# Side-chain recognition between a minibinder and an archaeal iron-molybdenum cofactor-binding protein

The target is an iron-molybdenum cofactor-binding protein from Archaea, represented by this sequence: MRIIVSTINGGIDDRVNQAFGRTPTFTIVDVENEEIVDVQVVQNPGYSQPRGAGVTAAQFCIDQGAEVVIAGHFGPNSYGVLQTAGIRMVSAPPTMTVREAVEAFLRGELQGAVTSPGRHGGSHGRGMGRGMGGR

The starting design is a minibinder of 78 residues: SMTLKEQLRERLDQYRAAHAARLRESGSVSPEEYAETQARADFTESVLRNVDNEDDPEPRILLKLLIDIMDRFAEANQ

Predicted starting complex, target first:
């Protein structure tokens, strides 16, 4: 399984960056048998794009064979492209390191990223994290 | 020659037709598979409606990428 995480400086001990499309680096984590077996840091080709950073970053993740992408937030075009490609998107808080986020994902403790939801009656089964809008 | 928008529209029409045929043949799909199929179609439709000038760099990249993704998905469903 290949997981790509948005990072500023990169590496397993760096923190998850909130922006997907404009993150300076991606940290590529390969997982086998629920264990981390490789970590690579690469520059995000979307970072320097004047426009379309999110689409360029998403294309890069697709081309790298990502099965899962972890960031704080995804823009609508990034989300749409990754979703269309069948890549799983996961949100993680900025307080987590790459290691913590990958391990929490493998334990099923992170939720999938969502766009602005329409009002649907649809259910994902567990109802995880539903309903606390906070005003 | 076909524009990028025309090429993507053609893929979207084929994708919708294949999904409709599959639903008729099997009678159902999982809720997750149905939602994923609808989200792909809806996003692709939104891109087609919102791109005014496909010669602009960002729209052009997005259209080409979606055409490629749709072609790969169609091959995987053979």
């Amino acid at each position: 399984m290949r997981i790509i995480v948005s990072t500023i400086n990169g590496g397993i001990d760096d923190r998850v960056n909130q922006a997907f499309g404009r993150t300076p680096t991606f940290t590529i984590v390969d997982v086998e048998n629920e264990e981390i077996v490789d970590v690579q840091v690469v520059q995000n080709p979307g970072y320097s794009q004047p426009r379309g950073a999110g689409v360029t970053a998403a294309q890069f993740c697709i081309d790298q064979g990502a099965e899962v992408v972890i960031a704080g937030h995804f823009g609508p075009n990034s989300y749409g492209v990754l979703q269309t490609a069948g890549i799983r998107m996961v949100s993680a808080p900025p307080t987590m390191t790459v290691r913590e986020a990958v391990e929490a994902f493998l334990r099923g403790e992170l939720q999938g990223a969502v766009t602005s939801p329409g009002r649907h009656g649809g259910s994902h089964g567990r109802g995880m994290g539903r309903g606390m809008g906070g005003r | 020659s076909m524009t990028l928008k025309e090429q993507l529209r053609e893929r979207l029409d084929q994708y919708r037709a294949a999904h409709a045929a599959r639903l008729r043949e099997s009678g159902s799909v999982s809720p997750e598979e149905y939602a994923e199929t609808q989200a792909r179609a809806d996003f692709t439709e939104s891109v087609l409606r919102n791109v005014d000038n496909e010669d602009d760099p960002e729209p052009r990249i997005l259209l080409k990428l979606l055409i490629d993704i749709m072609d790969r998905f169609a091959e995987a469903n053979q």

The site is built mainly from two target helices. One carries V55, T56, Q59, I62 and D63 and follows a loop containing R51 and G52. The other presents N77, G80, V81, Q83, T84 and A85. The starting binder meets this surface with R40 and F43 from its helix 2, and with E58, L62, L65, L66 and I69 from its helix 3.

All structures and changes in binding described here come from computation, not from measurement. Each design adds one mutation to the current lead, the best-ranked sequence up to that point, and is compared with it.

## I61->Q

The mutation I61->Q, in binder helix 3, is predicted to boost binding. Isoleucine only grazes target V55 and Q59, whereas glutamine rests against V55 and forms hydrogen bonds to T56 and Q59 as the binder shifts. Its longer, flexible side chain appears to reach this partly polar patch more easily. This design becomes the current lead.

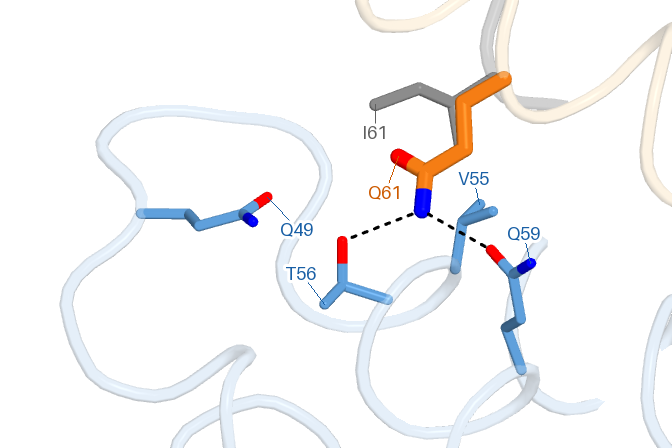
I61->Q, with the old side chain in gray, the new one in orange, and target Q49, V55, T56 and Q59 in blue. Throughout, dashed lines are the polar contacts of just the one model drawn; a bond that most other predictions lack is treated as absent in the text.

## D13->E

D13->E, in binder helix 1, leaves the ranking about the same. Neither acid makes a lasting contact with the target, although the pose moves and binder Q61 loses its hydrogen bond to target Q59. The current lead keeps D13.

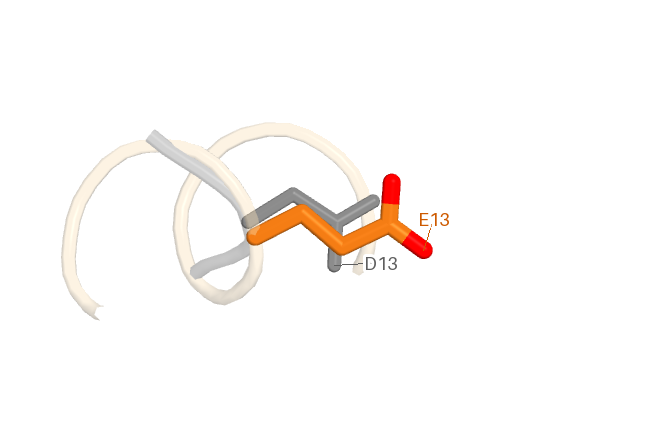
D13->E, with no target residue near enough to be drawn.

## L65->F

L65->F is computed to be strongly unfavorable. In helix 3, leucine lies against target Q59 and V81, and phenylalanine also reaches I62 and T84. The binder shifts, its E58 gaining a hydrogen bond to target N77 while its L66 leaves target T84. The ring probably displaces its neighbors from a fit that suits leucine, and L65 stays.

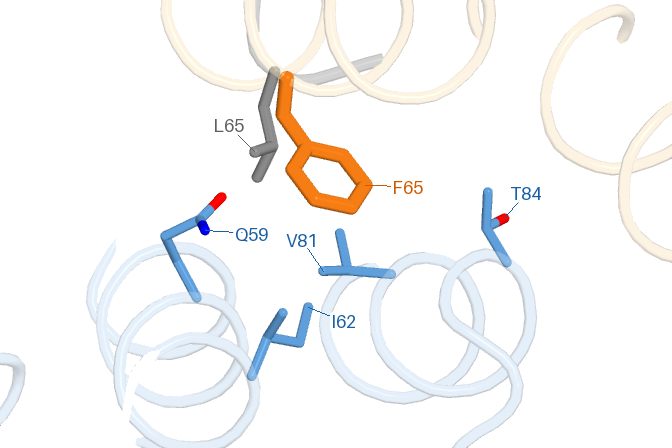
L65->F beside target Q59, I62, V81 and T84, with the old binder overlaid on the new pose.

## F43->L

With F43->L, the design ranks far worse and is set aside. The helix 2 phenylalanine covers target N77, G80 and V81, but the leucine variant cannot be placed reliably on the target. Glycine leaves a helix backbone exposed, and a broad, flat ring plausibly covers the surface at G80 better than leucine can.

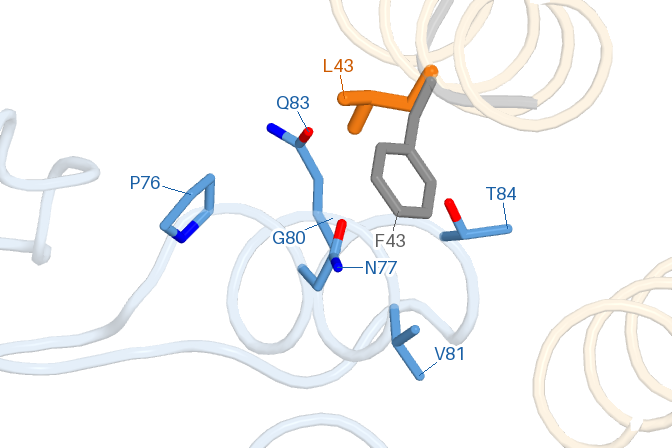
The F43->L variant overlaid on the earlier pose, near target N77, G80, V81 and T84.

## R40->L

R40->L is predicted to diminish binding sharply. From helix 2, arginine leans on target T84 and donates a hydrogen bond to its backbone. With leucine, no dependable arrangement of the complex emerges, so the contacts cannot show whether removing arginine or introducing leucine does the harm. R40 is retained.

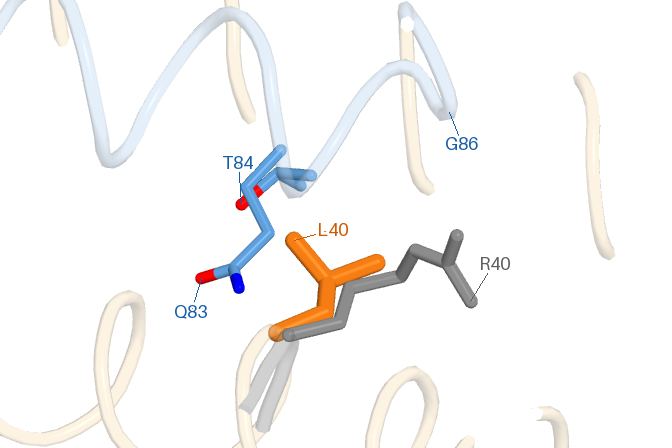
The R40->L variant overlaid on the earlier pose, near target Q83, T84 and G86.

## E58->K

The charge reversal E58->K ranks far worse. In the current lead, this helix 3 glutamate sits against target R51 and G52, while lysine keeps only G52. A positive charge may be unwelcome so near R51. The shifted pose gains a salt bridge from binder R72 to target D63, which evidently does not compensate, and the mutation is dropped.

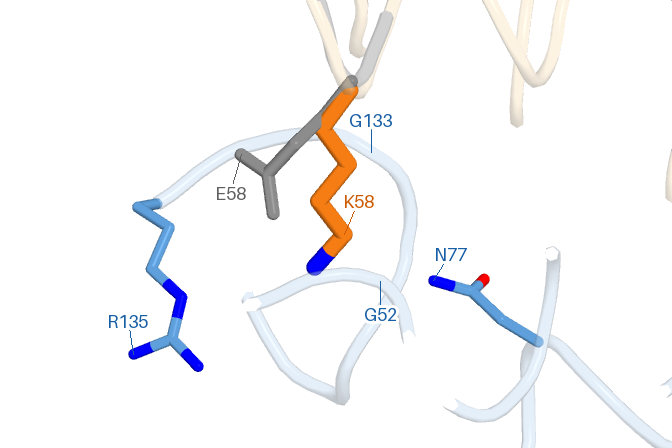
E58->K with target G52, N77, G133 and R135, the old binder overlaid on the new pose.

## E58->W

E58->W is predicted to be harmful, though less so than lysine. In an altered pose, tryptophan preserves the contacts with target R51 and G52 and adds V55 and N77. The order of acidic, then neutral, then basic suggests that charge matters more here than the area covered. E58 remains.

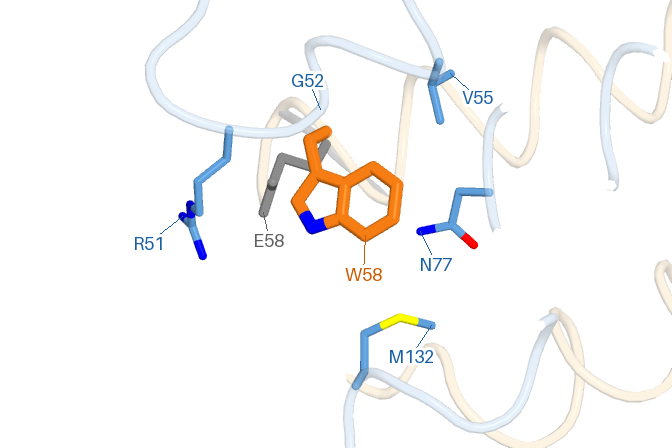
E58->W with target R51, G52, V55, N77 and M132, the old binder overlaid on the new pose.

## I69->M

I69->M, in helix 3, is computed to be roughly neutral. Methionine touches target T84 and A85 just as isoleucine does, suggesting some latitude in nonpolar shape. Elsewhere, binder Q61 loses its hydrogen bond to target Q59, and binder L66 parts from target T84. The current lead is unchanged.

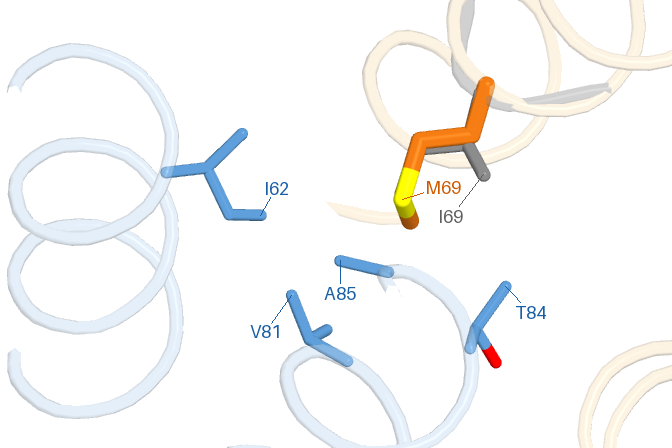
I69->M with target I62, V81, T84 and A85, the old binder overlaid on the new pose.

## L62->W

L62->W is predicted to be very harmful and is not kept. The helix 3 leucine contacts target V55, and tryptophan extends to N77 and V81 as well. As the binder moves, its F43 loses target N77, its L66 loses target T84, and its Q61 no longer bonds to target Q59. Binder R72 gains contact with target I62 and a salt bridge to D63, but binder D68 also approaches that acid. The bulky indole seems to win its contacts at its neighbors' expense.

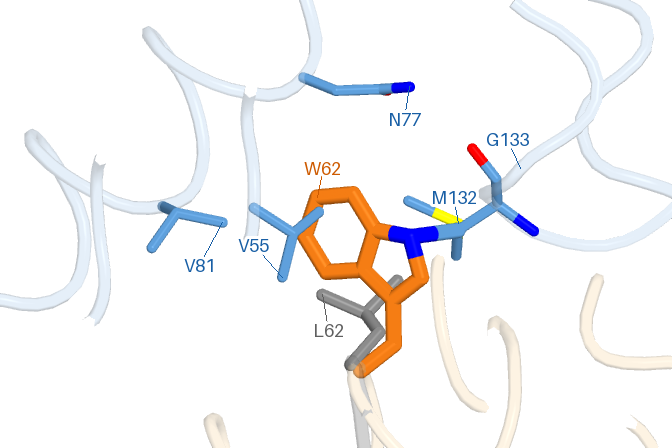
L62->W with target V55, N77, V81, M132 and G133, the old binder overlaid on the new pose.

## L66->N

The design carrying L66->N ranks far worse. Leucine in helix 3 rests on target T84, whereas the asparagine variant has no trustworthy placement. A short polar amide is probably a poor substitute in nonpolar packing, and it also favors helices less. The current lead retains L66.

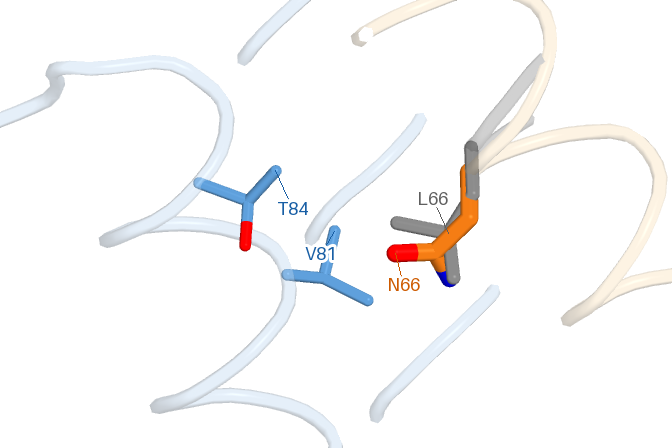
L66->N near target V81 and T84.

## Q61->L

Q61->L is predicted to be harmless, but brings no gain. The pose shifts, and leucine lies against target V55 and T56 without glutamine's hydrogen bonds to T56 and Q59. Nonpolar contact can apparently stand in for those bonds. Q61 stays.

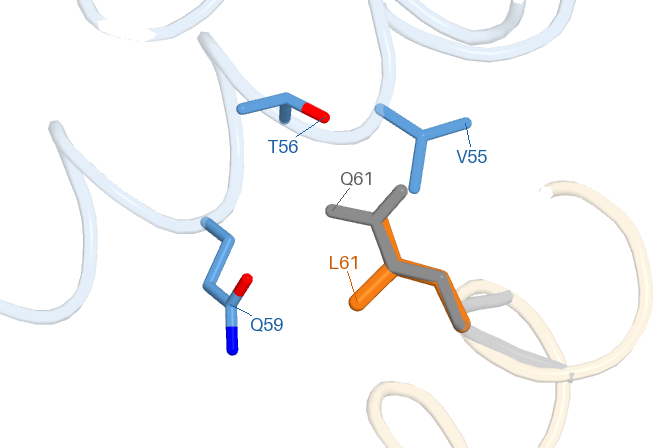
Q61->L with target V55, T56 and Q59, the old binder overlaid on the new pose.

## Q61->V

Q61->V is computed to be unfavorable and is discarded. In a shifted pose, valine gives up the hydrogen bonds and merely brushes target V55 and Q59, like the original isoleucine. Both branch at the β-carbon, while glutamine and leucine do not. Reach or helix preference may therefore count for more than polarity here.

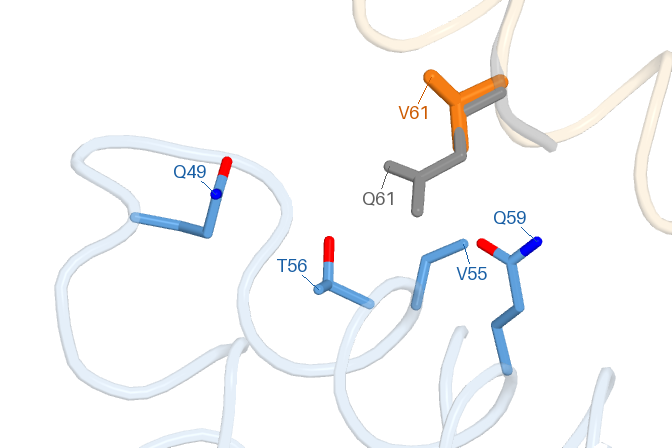
Q61->V near target Q49, V55, T56 and Q59.

## R40->A

R40->A ranks about level with the current lead, which stays in place. Alanine still touches target T84 but cannot bond to its backbone. Binder R72 gains a salt bridge to target D63, while binder Q61 loses its bond to target Q59. The arginine hydrogen bond thus appears dispensable, and the earlier penalty more likely arises from leucine itself.

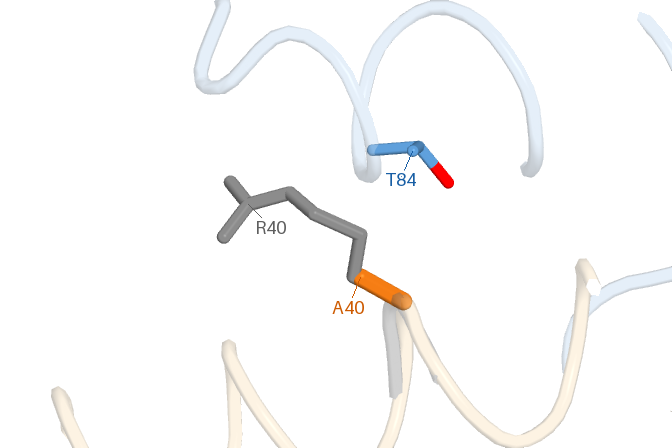
R40->A beside target T84, with the old binder overlaid on the new pose.

## F43->N

F43->N is predicted to diminish binding greatly. Asparagine touches target G80 and forms hydrogen bonds to its backbone and to T84, but gives up the ring's contacts with N77 and V81. The binder shifts, its L66 gaining target V81 and its Q61 losing the bond to target Q59. Together with the leucine result, this points to a need for broad aromatic coverage, and F43 is kept.

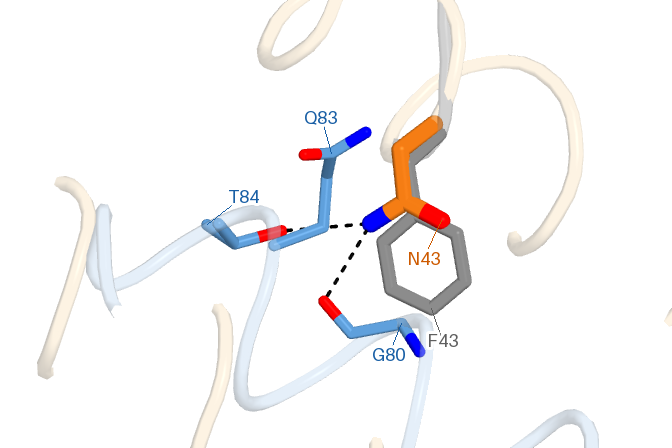
F43->N with target G80, Q83 and T84, the old binder overlaid on the new pose.

## L62->Y

L62->Y ranks worse. Tyrosine keeps leucine's contact with target V55, adds N77, V81 and M132, and forms a hydrogen bond to N77. Binder R72 pairs with target D63, but binder F43 loses target N77 and binder Q61 loses its bond to target Q59. Both aromatic replacements seem to intrude on the surface used by F43, the smaller one at less cost. L62 remains.

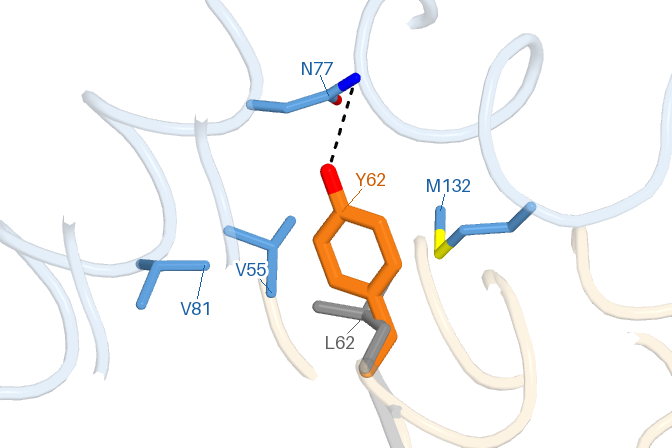
L62->Y with target V55, N77, V81 and M132, the old binder overlaid on the new pose.

## T44->I

T44->I, in binder helix 2, is predicted to be helpful. Threonine scarcely reaches target T84, and isoleucine has no persistent target contact in the shifted pose, so the contacts do not explain the gain. Better packing within the binder is one possibility. I44 joins Q61 in the current lead.

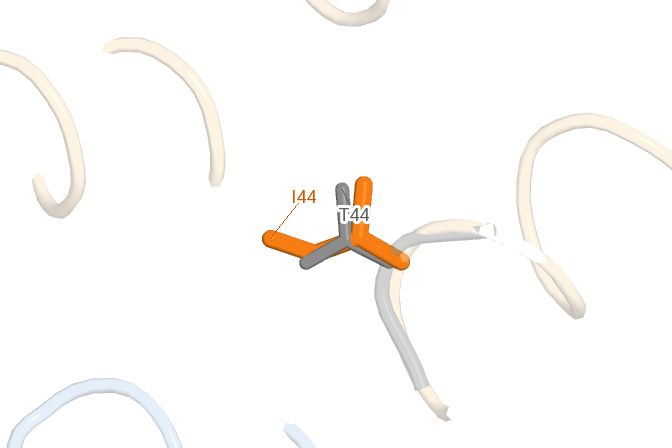
T44->I, with the old binder overlaid on the new pose and no target residue near enough to be drawn.

## F73->I

F73->I, in binder helix 3, is computed to be favorable. Both side chains make only glancing contact with target T84, which leaves the improvement unexplained. It may reflect how the binder's own helices fit together. The mutation is carried forward.

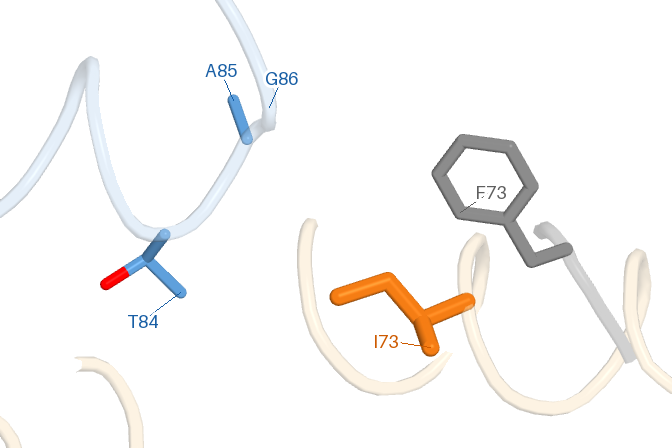
F73->I near target T84, A85 and G86.

## The resulting design

The best design overall combines I61->Q, T44->I and F73->I. It ranks far better than the start, and its interface is predicted with confidence.

Its sequence is: SMTLKEQLRERLDQYRAAHAARLRESGSVSPEEYAETQARADFIESVLRNVDNEDDPEPRQLLKLLIDIMDRIAEANQ

The starting contacts persist in this model. In addition, binder A39 meets target Q83, and binder I69 reaches target I62. Binder Q61 rests on target V55 and bonds to T56, though no longer to Q59.

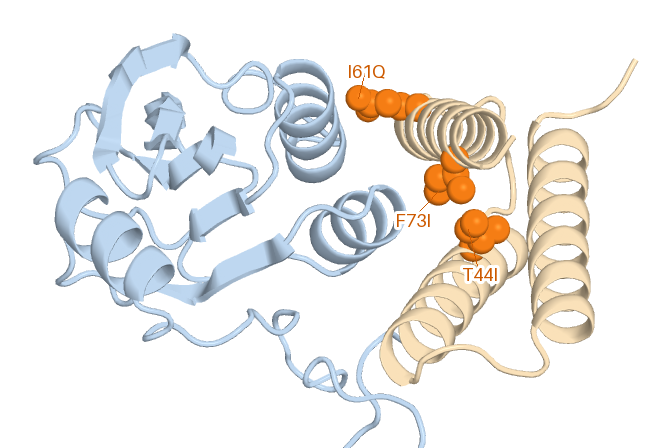
The final complex, with the target in pale blue, the binder in pale orange, and side chains that differ from the start as orange spheres.

## What this target wants from a binder

The predictions favor a closely fitted nonpolar center. Binder F43 supplies a ring over target N77, G80 and V81, while binder leucines 62, 65 and 66 cover target V55, Q59, V81 and T84. Around this center, the binder fares best with glutamate at 58 near the target loop, glutamine or leucine at 61, isoleucine or methionine at 69, and arginine or alanine at 40. Isoleucine is favored at binder positions 44 and 73, despite little or no target contact.

The predictions disfavor smaller, nonaromatic residues at binder position 43, aromatic bulk at 62 or 65, asparagine at 66, leucine at 40, β-branching at 61, and lysine or tryptophan at 58. Extra contacts made by one side chain are a poor guide on this surface, especially when its neighbors lose theirs.